The surface of this SKP1-like protein posed a mixed chemical problem. Its helices and adjoining loops placed hydrophobic side chains among charged ones, so a binder had to cover nonpolar surface without stripping water from charges that would be left unpartnered.

Target sequence: MSSFAAESKTEGIKLISHEGESFSVPIEVAKMSALVSTMLSGDEEEDQDKEIPLPNVKAPILAKVIEFCKHHVTDPMTPFEKPLKDADLTKLIQEFYATFIMSTDNDTLYHLTLAANYLDISPLLDLCSARIASFIKDKTVEQIRENLNIVCDFTPEEEAQVREENKWADDL

The starting binder was a nanobody (VHH) of 116 residues: EVQLQASGGGLVQAGGSLRLSCAASRSIRNVLFNGWYRQAPGKQRELVASIGSNDLTVYPDSVKGRFAISRDNAENTVYLQMNSLKPEDTAVYYCNTFDLLRGDFWGQGTQVTVSS

In silico complex, binder last:
């Protein structure tokens, strides 16, 4: 009885990537984004085929965002203490989240951080920020910049594309 | 452009305190982290405090428990509270903002001198 009702809610919101790729997610997963929640505000009884364009998030990144949010809905991430207690995140948070972010290459980490900020997904931004903080802890300036340059080392063309794709975020 | 202005340095006796300020010319919205760095003569510039967009802070062991970074977004200002100062803390202190889209912005240095 109740399981049928729960499963009927899994056909929810379509999130549309930069490329136009559609990702169908439950409304509770979509609402992990405060941006998306605002777009859905006052539409509690509206059409389940609502489409939310996210022109500034590429499909591979959106897929990873959705993966994080789906898990977080059922197993919320342990909050980080301030200051960061250990550079080894496996000692601080559940294995899923530590593995999720530590297995991410630096380019993907940068794009996830930007997406988490754009979508206003606080626990994802926390996870990305903690990963970046782990690179900073006990490092020289040169080591920090080397790590960050790798994450943010775009060609002039790629930098221009990133700025253009995120121009709207600067205007918020 | 974001412009950073560091202030609050000066001469202080060992064991004393100083509070550094770093004022930004406009609101900071795409910040990955703000930081304070220092450079003593003949040494490399080193991190002394970092604060992320989610207020997660990082300190090297040399200043942990003595220095505290904080941020006031309403004032576009980042602070470094420095307590229990030692002669080894003598350096030029620089503030930094790392923006996701534009990379590094550095303030001009402010001199901190700790006399024994």
């Amino acid at each position: 009885m109740s399981s049928f009702a729960a499963e009927s809610k899994t056909e929810g919101i379509k999130l549309i990537s930069h490329e136009g790729e559609s990702f169908s997610v439950p409304i509770e997963v979509a609402k992990m984004s405060a941006l998306v929640s605002t777009m859905l505000s006052g539409d509690e009884e509206e059409d389940q085929d609502k489409e939310i364009p996210l022109p500034n998030v590429k499909a591979p990144i959106l897929a990873k965002v959705i993966e994080f949010c789906k898990h977080h809905v059922t197993d919320p991430m342990t909050p980080f203490e301030k200051p960061l207690k250990d550079a080894d995140l496996t000692k601080l948070i559940q294995e899923f989240y530590a593995t999720f972010i530590m297995s991410t290459d630096n380019d993907t980490l940068y794009h996830l951080t930007l997406a988490a900020n754009y979508l206003d997904i606080s626990p994802l931004l926390d996870l990305c920020s903690a990963r970046i903080a782990s690179f900073i802890k006990d490092k020289t300036v040169e080591q920090i910049r080397e790590n960050l340059n790798i994450v943010c080392d775009f060609t002039p063309e790629e930098e221009a594309q990133v700025r253009e794709e995120n121009k709207w975020a600067d205007d918020l | 452009e974001v412009q950073l202005q560091a202030s609050g340095g000066g001469l202080v006796q060992a064991g004393g305190s100083l509070r550094l300020s770093c004022a930004a010319s406009r609101s900071i919205r795409n910040v990955l982290f703000n930081g304070w760095y220092r450079q003593a003569p003949g040494k490399q510039r080193e991190l002394v405090a970092s604060i992320g967009s989610n207020d997660l802070t990082v300190y090297p062991d040399s200043v942990k428990g003595r220095f505290a970074i904080s941020r006031d977004n309403a004032e576009n200002t980042v602070y470094l509270q420095m307590n229990s100062l030692k002669p080894e803390d003598t350096a030029v202190y620089y503030c930094n903002t790392f923006d996701l889209l534009r990379g590094d912005f550095w303030g001009q240095g402010t001199q901190v001198t700790v006399s024994s």

All structures and outcomes here came from computation, and no affinity was measured. Residues are numbered sequentially along each chain, not by an antibody scheme. Each mutation was made in the binder and judged against the working design, meaning the best one so far.

## Design 1: D55G

With D55G, in CDR2, predicted affinity decreased. The aspartate had rested against target K82, and the glycine variant could not be placed reliably on the target. Losing an acidic side chain beside a lysine, or making the loop more flexible, may have been responsible. The starting nanobody remained the working design.

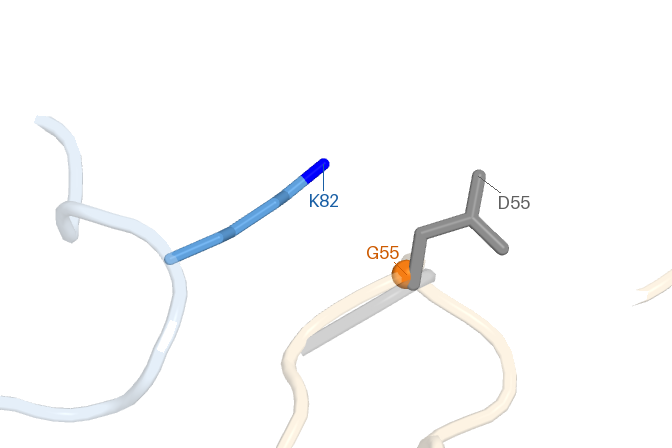
D55G is overlaid on the earlier pose near target K82, with the old side chain in gray, the new residue in orange and the target in blue. Throughout, dashed lines are the polar contacts of just the one model drawn; only those that persist from model to model count as bonds in the text.

## Design 2: F33S

The CDR1 mutation F33S was inferior by the score and was dropped. Binder F33 had lain against the hydrophobic target residues I132, I136 and L148. No dependable binding arrangement emerged for serine, which was probably too small and polar to cover that patch.

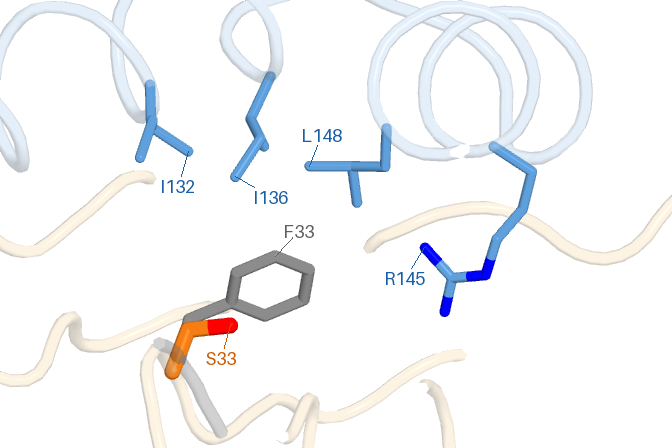
F33S is superimposed on the earlier pose beside target I132, I136, R145 and L148.

## Design 3: L56S

Computed binding went down sharply with L56S, in CDR2, so leucine stayed. It had spanned target K82 and L84 in a loop and A130 on a helix. The variant's placement was uncertain, but serine presumably lacked the nonpolar bulk to fill the space between them.

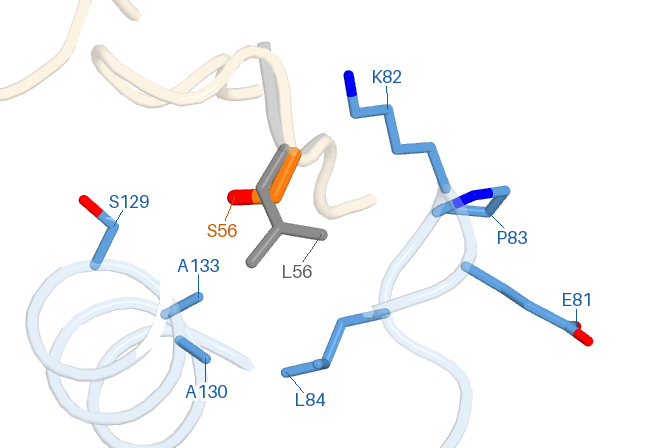
L56S is laid onto the earlier pose among target residues including K82, L84 and A130.

## Design 4: L56F

L56F made the modelled interaction weaker and was discarded, though it cost less than serine. Leucine's contacts with target K82, L84 and A130 again gave way to an unreliable model of the complex. Together, the two mutations suggested that this position needed both hydrophobicity and a particular shape, with branched leucine fitting better than a larger, flat ring.

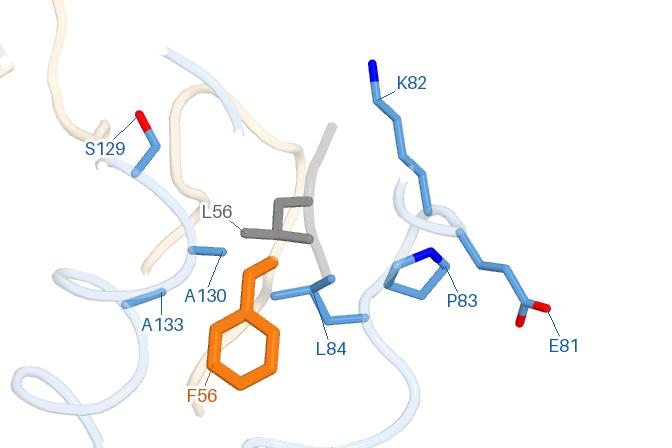
L56F is shown with target residues including K82, L84, A130 and A133.

## Design 5: F33E

F33E brought a large decrease in predicted affinity, and phenylalanine was retained. There was no trustworthy pose to inspect. A carboxylate where the ring had met target I132, I136 and L148 would, however, give up water without finding a partner, which could explain why glutamate did more harm than serine.

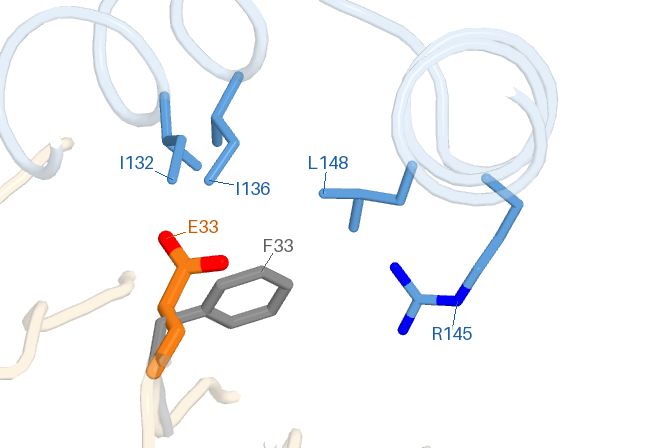
F33E is overlaid on the earlier pose with target I132, I136, R145 and L148.

## Design 6: Y59N

The modelled interaction got weaker with Y59N, in CDR2, and the mutation was set aside. Binder Y59 had leaned on target P83, while the variant's orientation remained unresolved. Aromatic faces pair well with proline rings, and a short amide was probably a poor substitute.

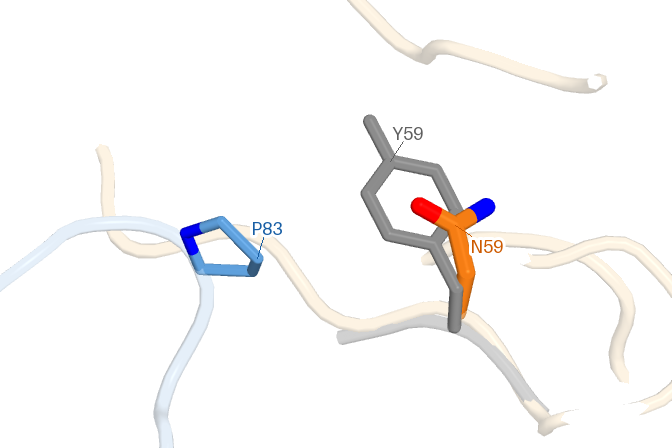
Y59N is superimposed on the earlier pose next to target P83.

## Design 7: N54D

N54D, also in CDR2, was far inferior by the score, leaving the starting sequence in place. Binder N54 had made a backbone hydrogen bond with target K82, and had both touched and hydrogen-bonded to target D126. Aspartate has nearly the same shape, but replaces a hydrogen-bond donor with a negative charge. Repulsion from D126 was thus a likely cause, although no reliable structure was available to show it.

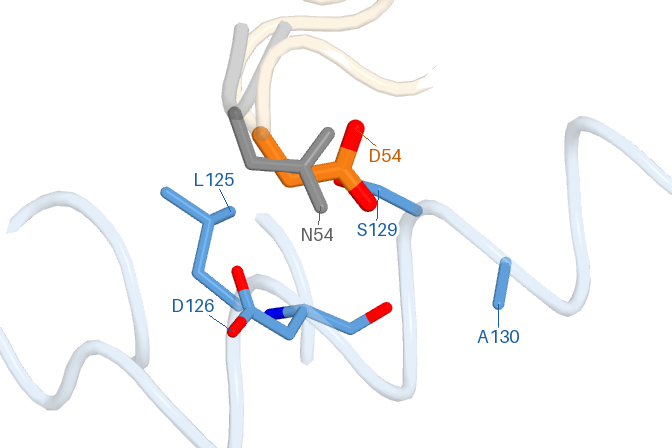
N54D is laid onto the earlier pose near target L125, D126, S129 and A130.

## Design 8: G52F

Predicted affinity increased greatly with G52F, in CDR2, and this became the working design. Glycine had made no consistent contact, whereas the new ring lay across target S129, I132, A133 and I136, along one face of a helix. It probably buried largely nonpolar surface that glycine could not reach.

The binder also shifted. Its L100 gained contact with target N117, and its R29 lost a hydrogen bond to the backbone of target L172, so the outcome may have reflected this repositioning as well.

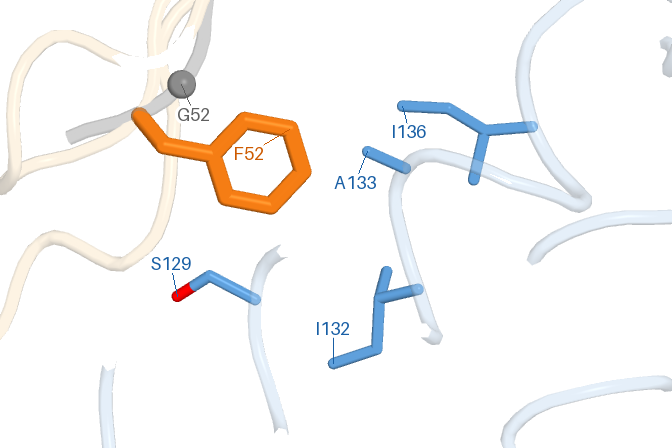
G52F is shown against target S129, I132, A133 and I136.

## Design 9: L100F

When L100F was added in CDR3, computed binding went down, and the working design kept G52F alone. Both residues hydrogen-bonded through the backbone to target Y110 and sat against target T113, L114 and N117, so the local contacts did not explain the result.

The pose moved, however. Binder F98 gained packing around target V141, I144 and R145, but binder N30 lost its hydrogen bond to target N117, and binder L32 and L56 parted from target T113 and K82, respectively. The bulkier ring may have kept its own partners at the expense of others.

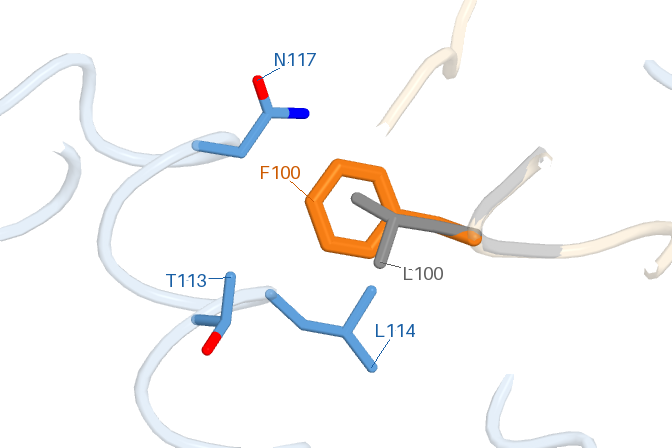
L100F appears with target T113, L114 and N117, with the old binder laid onto the new pose.

## Design 10: D104G

D104G, in CDR3, left predicted affinity about the same and was not carried forward. The aspartate's salt bridge to target R145 disappeared, and glycine only grazed target V141 and N166. As the pose adjusted, binder W106 reached target A169 and binder L56 left target K82. Either the salt bridge contributed little, as is common for ion pairs near water, or the rearrangement compensated for it.

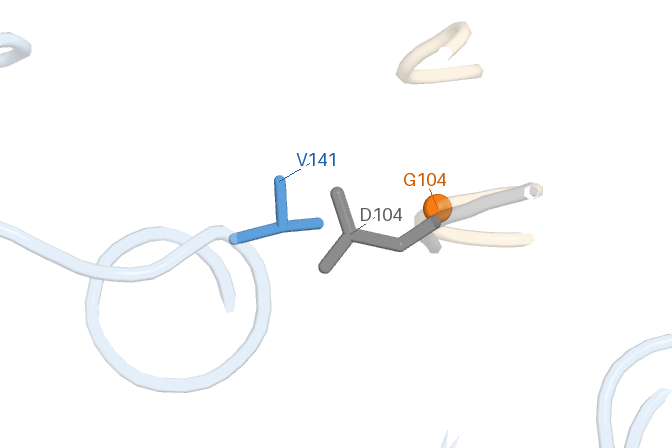
D104G appears near target V141, with the old binder superimposed on the new pose.

## Design 11: N54T

N54T strengthened the modelled interaction and joined G52F in the working design. Threonine gave up asparagine's hydrogen bonds to target K82 and D126, but stayed against D126 and added contact with target L125. Binder L56 also lost touch with K82. Threonine's methyl group may have supplied nonpolar packing worth more than those hydrogen bonds, which must compete with bonds to water.

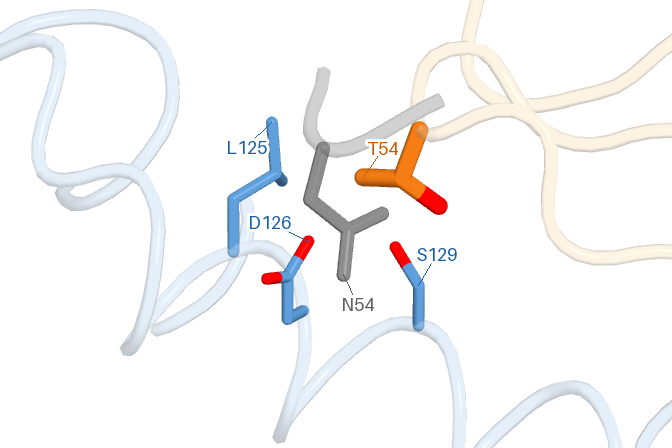
N54T is shown beside target L125, D126 and S129.

## Design 12: L101I

Computed binding was essentially unchanged by L101I, in CDR3, so leucine was kept. It had pressed against target L114 and V162, while isoleucine merely brushed these and target Y110, N166 and D170. Framework Q44 of the binder also lost contact with target T140. The exact fit at position 101 seemed to matter little, at least between these isomers.

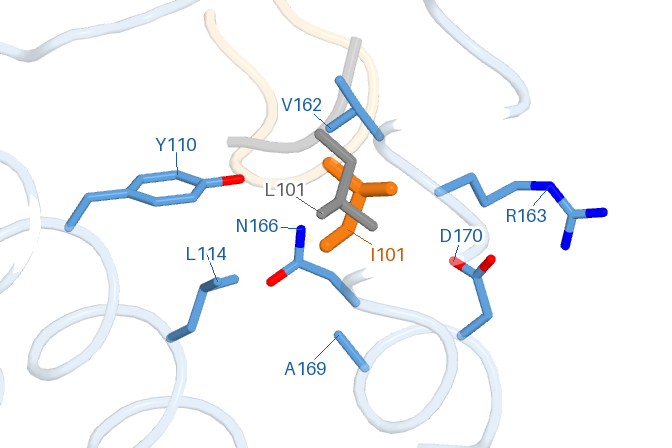
L101I is shown among target residues including Y110, L114, V162, N166 and D170.

## Design 13: F98L

The CDR3 mutation F98L was roughly level with the working design by the score and was not adopted. Leucine preserved the ring's contact with target I150 but not with target R145. In the shifted pose, binder F33 met target I144 and binder D104 met target V141, while binder L32 and Q44 drew away from target T113 and T140. These gains and losses may have cancelled.

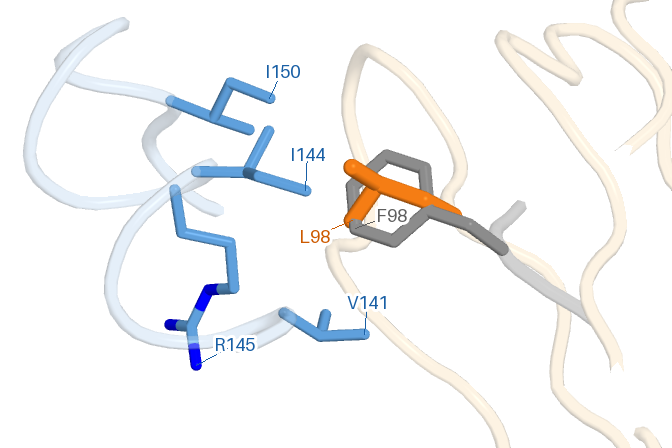
F98L is shown with target V141, I144, R145 and I150.

## Design 14: R102L

Predicted affinity held about steady with R102L, in CDR3, and the working design stayed as it was. The arginine had been close to the likewise positive target R163. Leucine removed that pairing but found no lasting partner, and binder Q44 lost its contact with target T140. The apparent repulsion was probably mild, perhaps screened by water.

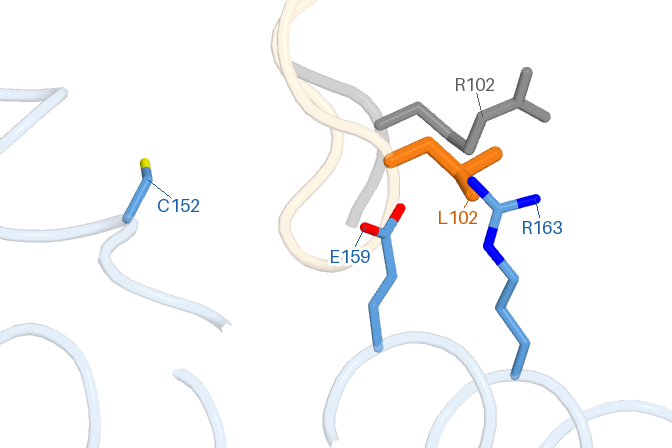
R102L is shown near target C152, E159 and R163.

## Design 15: T54R

T54R made no clear difference to the modelled interaction, and threonine remained. Arginine kept the contacts with target L125 and D126, formed a salt bridge to D126, restored the backbone hydrogen bond with target K82, and both touched and hydrogen-bonded to target S122. Meanwhile the binder moved, separating its Q44 from target T140 and its L101 from target V162. Those losses, together with the cost of ordering a long side chain, may have offset the richer local contacts.

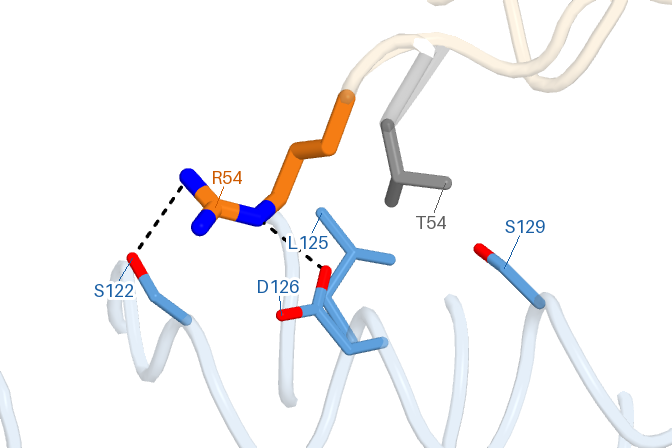
T54R is shown with target S122, L125, D126 and S129.

## The final design and its interface

The best design overall carried G52F/N54T. It was far superior to the start by the score, and its interface was predicted with confidence.

Final sequence: EVQLQASGGGLVQAGGSLRLSCAASRSIRNVLFNGWYRQAPGKQRELVASIFSTDLTVYPDSVKGRFAISRDNAENTVYLQMNSLKPEDTAVYYCNTFDLLRGDFWGQGTQVTVSS

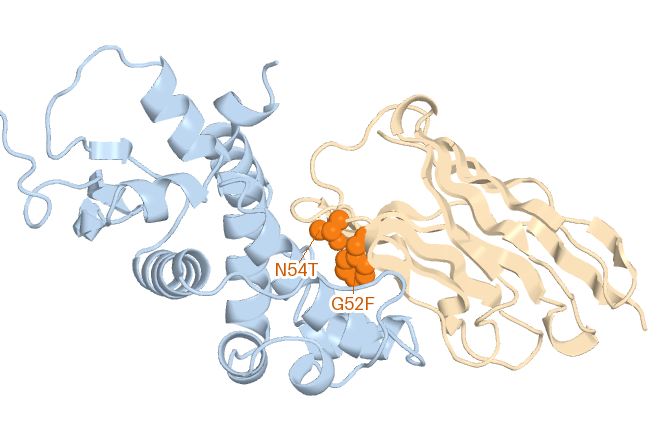
The final complex is shown with the target in pale blue, the binder in pale orange and the G52F/N54T side chains as orange spheres.

The predictions favored an interface built around the binder's CDR2. The largest gain came from phenylalanine at 52, against the target helix from S129 to I136. Leucine was preferred at 56, between target L84 and A130, and tyrosine at 59, on target P83. At 54, threonine and arginine served about equally, and both reached target L125 and D126.

Elsewhere in the binder, the predictions favored leucine over phenylalanine at 100, against target T113, L114 and N117. They also favored aspartate at 55 and phenylalanine at 33, though both were tested only in the starting design, and F33 was not among the final steady contacts. Positions 98, 101, 102 and 104 each tolerated the one mutation tried.

For predicted affinity, the changes to avoid were a negative charge facing target D126, small polar or charged replacements for the binder's hydrophobic contacts, glycine at 55, and phenylalanine at 56 or 100, where leucine already fitted.